# An antibody Fv against a Bacteriovoracaceae CoA-binding protein

Target, the CoA-binding protein or possibly one domain of it: MKVVVFGYSENPERYSNMAANLLHDYKHEVVTINPRQEEELKKINTTFHTLTLYVNPQISDKYQDLLLSSKPKRVIFNPGTENPALEKKFEAQGAEVVIGCTLVMLRTQQFD

Starting Fv: VH: EVQLQQSGPELVQPGASVKISCKTSGYSILSFFMHWVKQSHGKSLEWIGGIYASFDIISYKQSFKDKATLTVDKSSSTAYMELNSLTSEDSAVYYCATVEHGYWGQGTLVTVSA VL: DILLTQSPAILSVSPGERVSFSCRASQSVEKFLHWFQQRINGSPRLLIEYVKYRASGIPSRFSGSGSGTDFTLTINSVESEDIADYYCQQLLGTTATFGSGTKLEIK

The predicted pose of the binder on its target:
């Protein structure tokens, strides 16, 4: 499926980097977005299935209109990204909201 | 900062049960696959089982299936392991851990007296 | 059950030497293999995730390699603080296994 990794880092020691690589190894189409590079935000203007968040609540609040307008079918809140208000807004759109870890979901076959 | 705080040491008699707690702070307990690990004195690490509360997954090593019971209380953000029918072979340090994220509890010493 | 065999049981080296730890799985664990360090009286410490990715704060002298059934942890130049037990762990699916460990000693 097509997956947006929001909060991507080029640093291989960061979980967003590991997640993007493992998603690719599992044959998903991966779109990576580093929100600190504003030109990358345009990449969310595509049809995709799953949004996986690797940003703290301050950053997801800052970009909440952009994230909500992308209309993902599923949103994954990875460790440290929990944002109850945003979770409820995605649920109200009909998105599946997951509190979990993308890396664990992949290895336990809970991602597909 | 994530911390896994385990309950204190237990001195118990053979045949008793013990319930070890592991309180998660910092992040949601739902974010983690929580592992439980046994280490007898001077011995290697032995995986007991794990629980992924977000997906209602509970998994045990076969040899611990009738020994250990894993639960999570989401409201208190606390994982539990109950060990039943204790014998001297159950004397060990027990850890909770989010292995994939590198967070380990401080360990709980269980001593089963003769 | 997936068995992890670590060899040797003890490695004895001098400071500054390169050392390698072997971990062999009884069947493929794909990329779901991690390495841990445990110093005396300490909790285990995550070193390497998914074969080759150093955990946060781990010195660059630690690296991992391998695939499928054969895995290696390497310390490029051993320091005295590296005295510890080293464990591999497989995480394929919902179960896990630890290897028996390799003790690192400094001559």

The site combines helical residues (Tyr15, Met18, Leu22, Asp25, Leu103 to Met105, Arg107, Thr108), strand residues Val98 and Ile99, and loop residues including Pro12, Glu13, Pro79, Glu82, Cys101 and Gln110. Antibody residues are marked VH or VL and numbered sequentially along each chain; unmarked residues belong to the target. All structures and outcomes here are plausible model predictions, unverified by measurement. The starting Fv is the first lead.

1. The first candidate changes VH isoleucine 57 to lysine, VH histidine 101 to phenylalanine, VL lysine 31 to serine and VL leucine 91 to aspartate. Together they push predicted binding downward. The Fv docks differently: VH residue 101 leaves Tyr15, Pro79 and Cys101, and the VL Lys31 salt bridge to Asp25 disappears. New hydrogen bonds to Asn45 and Lys71 apparently do not compensate.

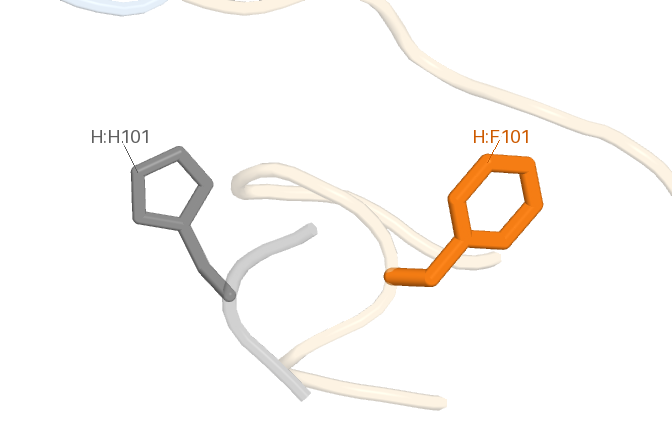
VH histidine 101 to phenylalanine, with the old side chain gray and the new orange; target residues, blue elsewhere, are too distant to draw. Dashes in these pictures mark polar contacts in a single prediction; the text goes by what most predictions agree on, which may be fewer bonds.

2. With VH phenylalanine 55 to glutamate and VL glutamate 30 to methionine, modelled recognition is far poorer, and no reliable pose emerges. VH Phe55 normally rests against Val98, Met105 and Gln110, a largely nonpolar patch that probably suits a carboxylate badly. VL methionine also cannot reproduce the hydrogen bond to Tyr26.

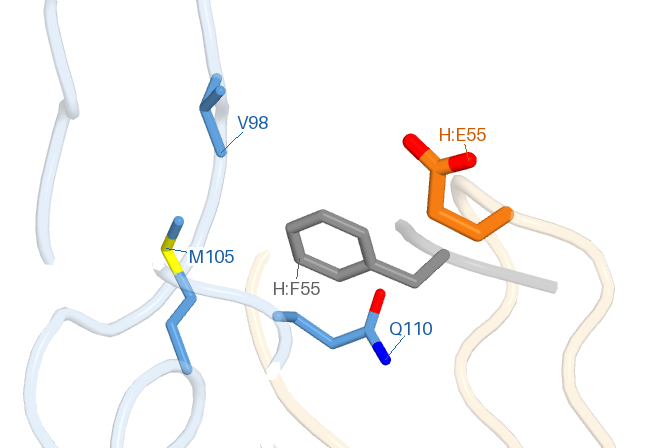
VH phenylalanine 55 to glutamate, beside Val98, Met105 and Gln110.

3. This candidate carries VH tyrosine 27 to aspartate, VH tyrosine 52 to leucine, VL tyrosine 50 to arginine and VL leucine 91 to phenylalanine; predicted affinity falls below the current lead's. In a new pose, VH Leu52 and VL Phe91 both reach Val104. The tyrosines' roles go unfilled, however: VH Tyr27 covered Pro79 and Gly80, VH Tyr52 hydrogen-bonded to the Cys101 backbone, and VL Tyr50 lay against Met18 and Leu103.

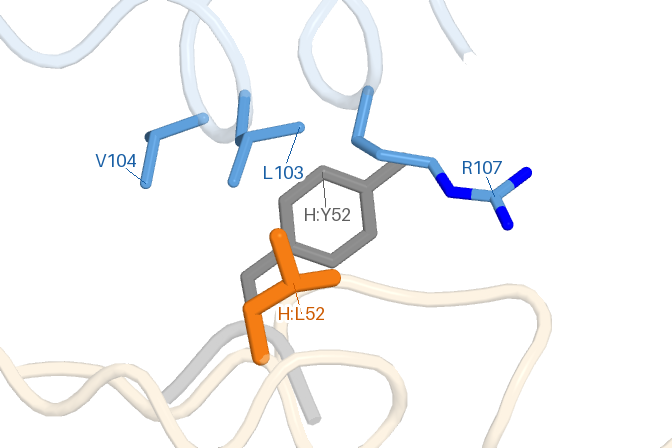
VH tyrosine 52 to leucine, with Leu103, Val104 and Arg107.

4. The outcome of VL lysine 31 to asparagine, VL alanine 55 to histidine and VL leucine 91 to arginine is a large predicted loss of binding. The model finds no convincing complex. Asparagine cannot form a salt bridge with Asp25, and arginine replaces a leucine lying against Arg107, where like charges may repel.

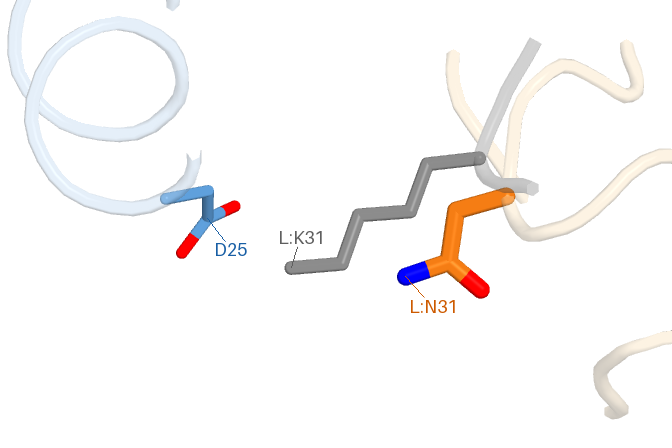
VL lysine 31 to asparagine, near Asp25.

5. Changing VH aspartate 56 to glycine and VH valine 99 to glutamate leaves expected binding about the same. Neither original residue steadily touches the target. VH Glu99, in CDR-H3, now meets Val104 and forms a salt bridge with Arg107, but VH Ser28 loses Glu82, so gains and losses may cancel. The lead is unchanged.

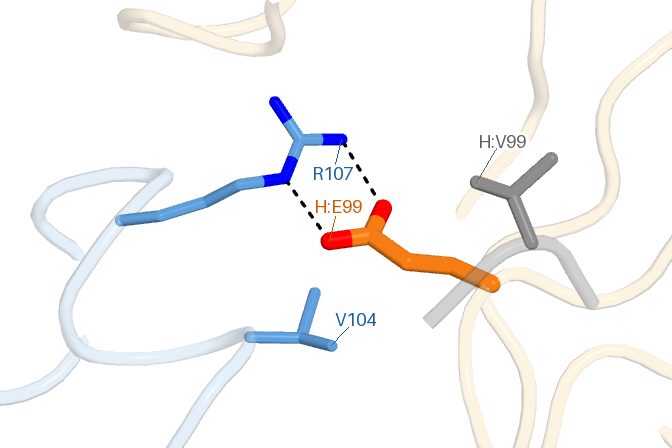
VH valine 99 to glutamate, with Val104 and Arg107.

6. VH serine 28 to isoleucine, VH serine 31 to valine, VH phenylalanine 33 to tyrosine and VL alanine 55 to histidine move predicted binding down. Both hydrogen bonds from the serine positions to Glu82 vanish, and VH Tyr33 only grazes Val104 and Arg107, where phenylalanine sat against Val104 and Thr108. These losses seem to outweigh added contact from VH Val31 and a VL His55 hydrogen bond to Tyr15.

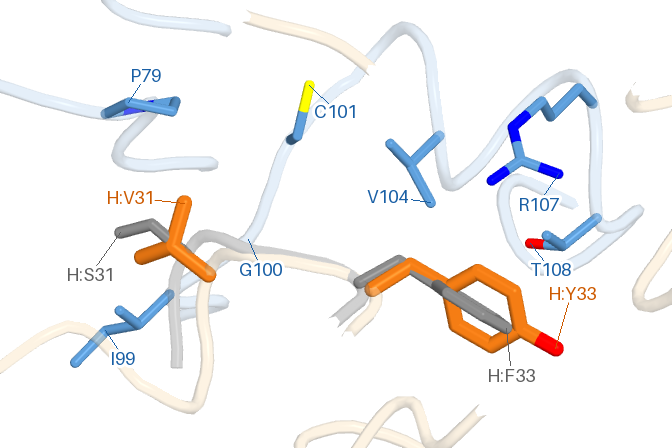
VH serine 31 to valine and VH phenylalanine 33 to tyrosine, with Pro79, Ile99, Val104 and Thr108.

7. In the candidate with VH serine 31 to aspartate and VL tyrosine 50 to serine, computed recognition is much poorer, without a dependable pose. Aspartate would put a negative charge beside Glu82, the serine's hydrogen-bond partner. VL Ser50 is probably too small to cover Met18 and Leu103.

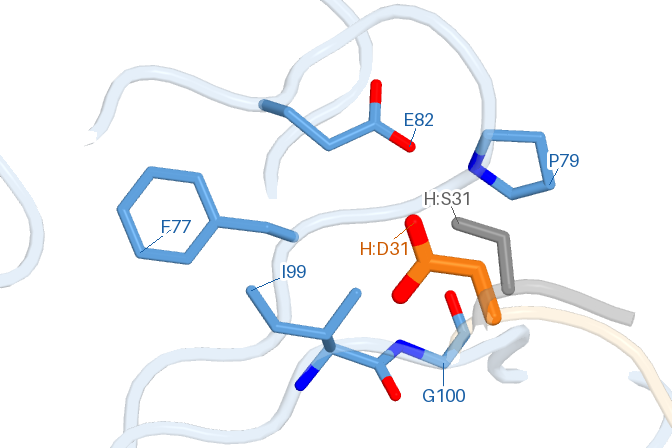
VH serine 31 to aspartate, near Pro79, Glu82 and Ile99.

8. With VL phenylalanine 32 to valine and VL alanine 55 to isoleucine, predicted affinity drops far below the current lead's, and docking is unresolved. The VL Phe32 ring spans Leu22, Tyr26 and Arg107, a reach valine lacks. VL Ala55 only brushes Glu13, though its replacement may contribute too.

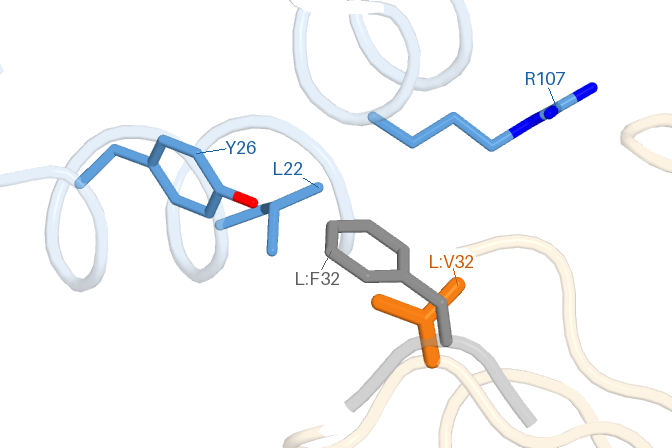
VL phenylalanine 32 to valine, with Leu22, Tyr26 and Arg107.

9. The outcome of VH serine 28 to alanine with VH valine 99 to glutamate is a predicted gain in binding. VH Glu99 touches Val104 and takes over the Arg107 salt bridge from VH Glu100, which now lies against Pro79 and Cys101. VH Ala28 retains only faint contact with Glu82. The refitted CDR-H3 plausibly helps, but candidate 5 shares the glutamate without improving, and the contacts do not explain the difference. This becomes the current lead.

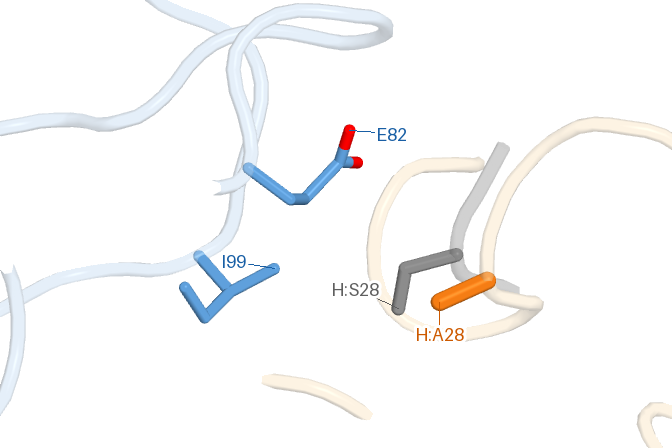
VH serine 28 to alanine, near Glu82 and Ile99.

10. Next come VH alanine 28 back to serine, VH isoleucine 57 to leucine, VL leucine 33 to phenylalanine and VL leucine 92 to valine, with the consequence of stronger predicted binding. VH residue 57 shifts from Gln110 to Thr108, and VH His101 regains Pro79, while hydrogen bonds from VL to Asn21 and Arg107 are lost. The other mutated residues make little or no contact, leaving the gain largely unexplained. All four mutations are carried forward.

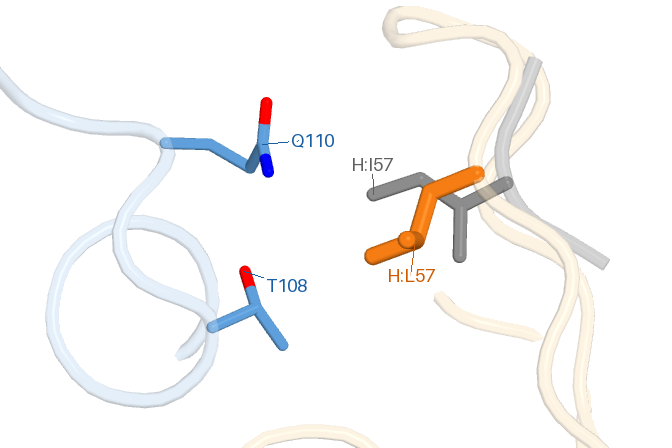
VH isoleucine 57 to leucine, with Thr108 and Gln110.

11. VH phenylalanine 32 to threonine, VH glutamate 100 to lysine, VL phenylalanine 32 to methionine and VL tyrosine 53 to asparagine send predicted binding sharply downward. No trustworthy pose remains. The mutations remove rings from Pro79, from Leu22 and Arg107, and from Pro12 and Met18, while reversing a charge beside Tyr15 and Cys101. Any of these could be responsible.

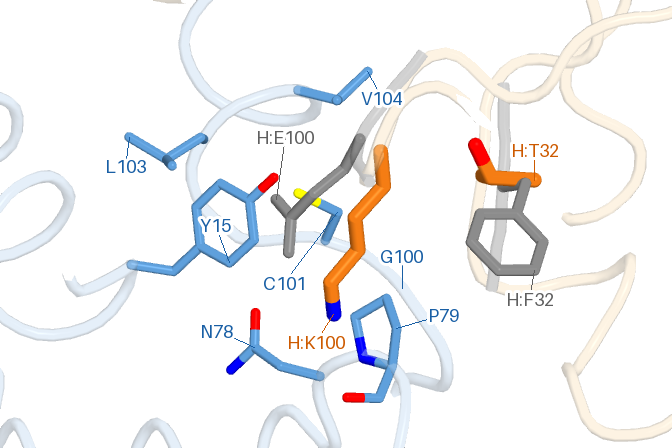
VH glutamate 100 to lysine and VH phenylalanine 32 to threonine, near Tyr15, Pro79 and Cys101.

12. With VH serine 31 to lysine, VL tyrosine 50 to valine and VL glycine 93 to lysine, modelled recognition is far poorer. None of the new residues holds a contact, and neighbouring CDR-H1 residues lose Pro79, Gly80 and Ile99. Lysine may be too bulky for either small-residue position, particularly where the VL Gly93 backbone bonds to the positively charged Arg107.

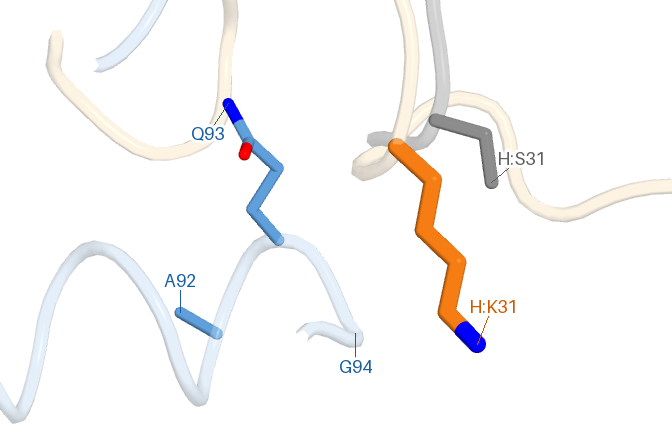
VH serine 31 to lysine, with Ala92, Gln93 and Gly94.

13. This candidate has VH phenylalanine 33 to tryptophan, VH leucine 57 to phenylalanine, VL phenylalanine 32 to leucine and VL leucine 91 to asparagine; expected affinity is far below the current lead's. Its placement is uncertain. The larger VH rings may crowd Val104 and Thr108, while the VL mutations reduce the nonpolar surface around Arg107.

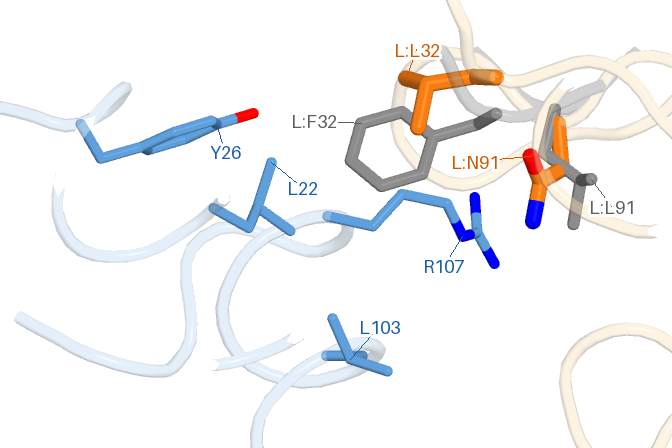
VL phenylalanine 32 to leucine and VL leucine 91 to asparagine, near Leu22, Leu103 and Arg107.

14. The outcome of VH tyrosine 27 to phenylalanine, VH serine 31 to alanine, VH serine 54 to aspartate and VL threonine 95 to arginine is a large computed loss of binding. VH Ala31 keeps Pro79 and gains a backbone hydrogen bond to Cys101, but loses Glu82. The other positions let go of Pro79 and Gly80, the Ile99 backbone, and Arg107, respectively. All three VH mutations remove a hydroxyl, and both serines were using theirs for hydrogen bonding.

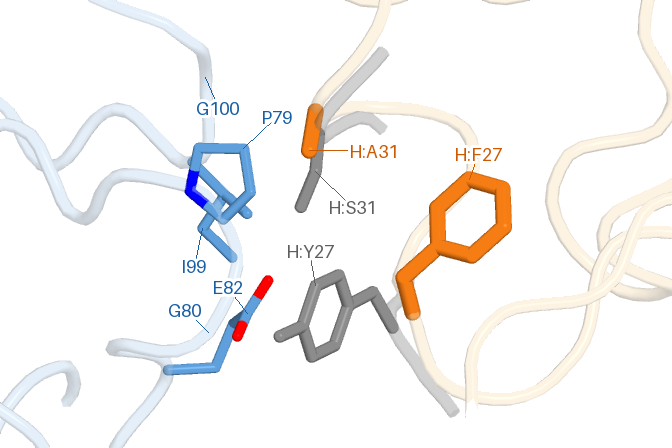
VH serine 31 to alanine and VH tyrosine 27 to phenylalanine, with Pro79, Gly80 and Glu82.

15. VH tyrosine 27 to lysine, VH serine 31 to leucine, VL phenylalanine 32 to aspartate and VL tyrosine 50 to valine greatly weaken predicted binding. The model settles on no credible arrangement. Aspartate might seem a natural partner for Arg107, but cannot cover Leu22 as the ring does. Aromatic contacts with Pro79 and Met18 are also given up, along with the hydroxyl facing Glu82.

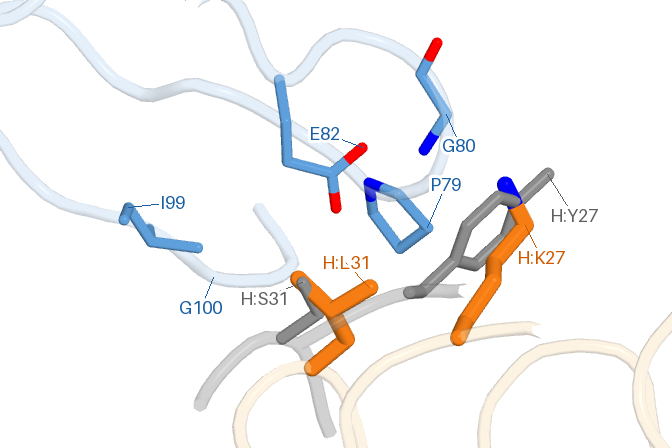
VH serine 31 to leucine and VH tyrosine 27 to lysine, near Pro79, Gly80 and Glu82.

16. VH phenylalanine 32 to asparagine, VL lysine 31 to threonine and VL tyrosine 53 to phenylalanine push modelled binding downward. VL Phe53 keeps Pro12 and Met18 and adds Glu13. The likelier costs are the broken Asp25 salt bridge and a looser hold by VH on Pro79, Gly80 and Glu82.

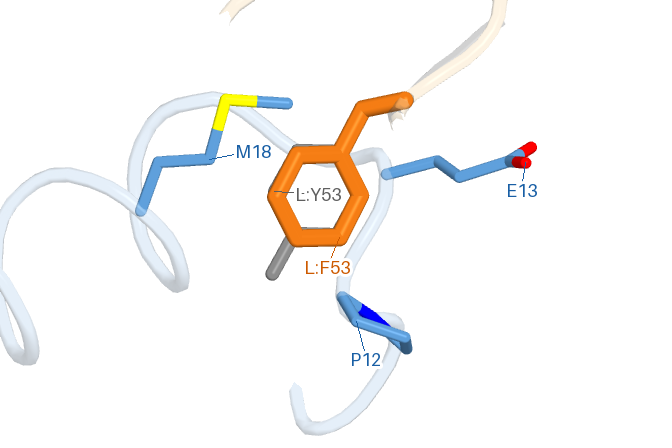
VL tyrosine 53 to phenylalanine, with Pro12, Glu13 and Met18.

17. In the candidate with VH phenylalanine 32 to tyrosine, VH serine 54 to aspartate, VH phenylalanine 55 to tyrosine and VH leucine 57 to threonine, predicted recognition is much poorer. No pose is well supported. Every mutation adds polarity, which may suit the surface around Pro79, Val98 and Met105 badly. Aspartate also cannot donate the serine's hydrogen bond to the Ile99 backbone.

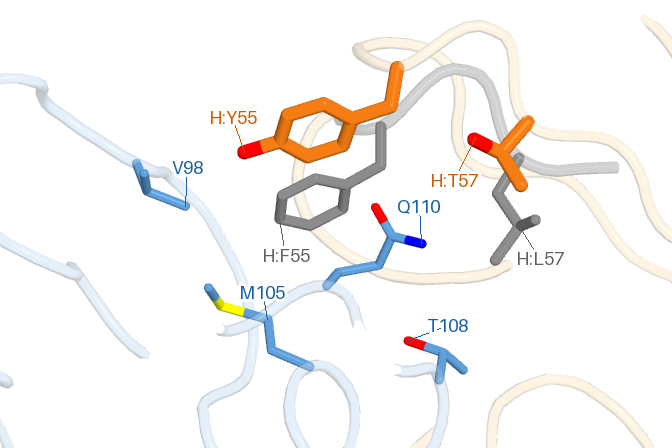
VH phenylalanine 55 to tyrosine and VH leucine 57 to threonine, near Val98, Met105, Thr108 and Gln110.

18. With VL glutamate 30 to glycine, VL tyrosine 53 to phenylalanine and VL arginine 54 to asparagine, predicted affinity rises above the current lead's. The Tyr26 hydrogen bond and Glu13 salt bridge disappear, and VH Phe32 leaves Pro79. Meanwhile VL Phe53 extends to Glu13, VL Phe32 gains Leu103, and VH Glu100 trades Tyr15 for Val104. Better packing may outweigh the lost polar bonds, although no single mutation can be credited. All three are kept.

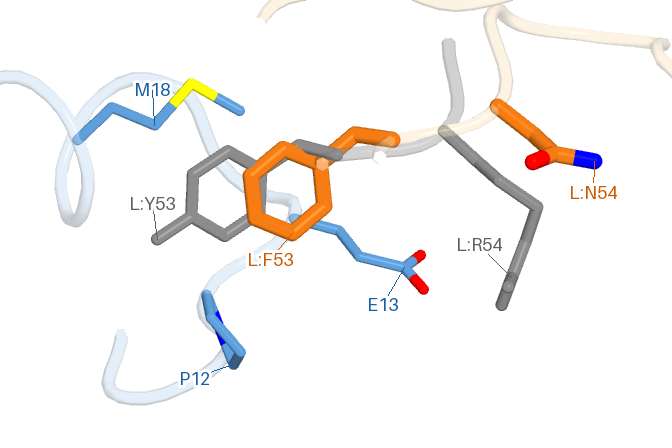
VL tyrosine 53 to phenylalanine and VL arginine 54 to asparagine, with Pro12, Glu13 and Met18.

Candidate 18 is the best overall, with a confidently modelled interface and far better predicted binding than the start. It retains VH Leu57 and Glu99, and VL Gly30, Phe33, Phe53, Asn54 and Val92.

Final Fv: VH: EVQLQQSGPELVQPGASVKISCKTSGYSILSFFMHWVKQSHGKSLEWIGGIYASFDLISYKQSFKDKATLTVDKSSSTAYMELNSLTSEDSAVYYCATEEHGYWGQGTLVTVSA VL: DILLTQSPAILSVSPGERVSFSCRASQSVGKFFHWFQQRINGSPRLLIEYVKFNASGIPSRFSGSGSGTDFTLTINSVESEDIADYYCQQLVGTTATFGSGTKLEIK

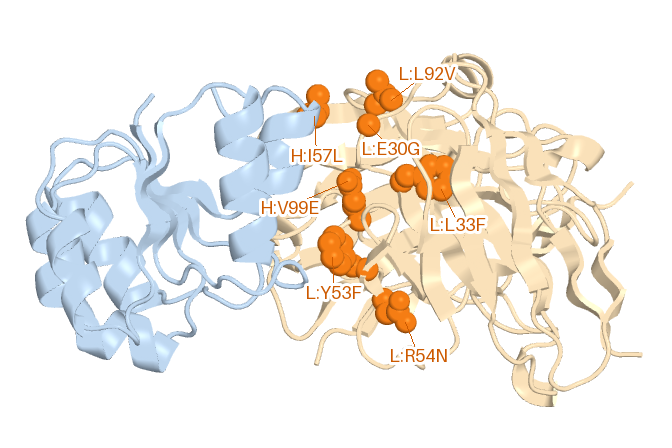
The final complex, with the target pale blue, the Fv pale orange and side chains that differ from the start as orange spheres.

The predictions favor aromatic cover of this target's nonpolar patches: VH Tyr27 over Pro79, VH Phe33 and Tyr52 at Val104, VH Phe55 over Val98 and Met105, VL Phe32 at Leu22, and VL Tyr50 and Phe53 around Met18. Around Arg107 and Thr108, they favor acidic VH Glu99, aliphatic VH Leu57 and VL Leu91, and small VL Gly93. The preferred polar anchors are VH Ser31 for Glu82, VH Ser54 for the Ile99 backbone and VL Lys31 for Asp25, whereas the Tyr26 hydrogen bond and Glu13 salt bridge appear dispensable.

The predictions argue against shrinking these rings, adding polarity to the phenylalanines, replacing the two serines or placing positive charge beside Arg107. Because every candidate combines mutations, these preferences remain inferences from groups of changes.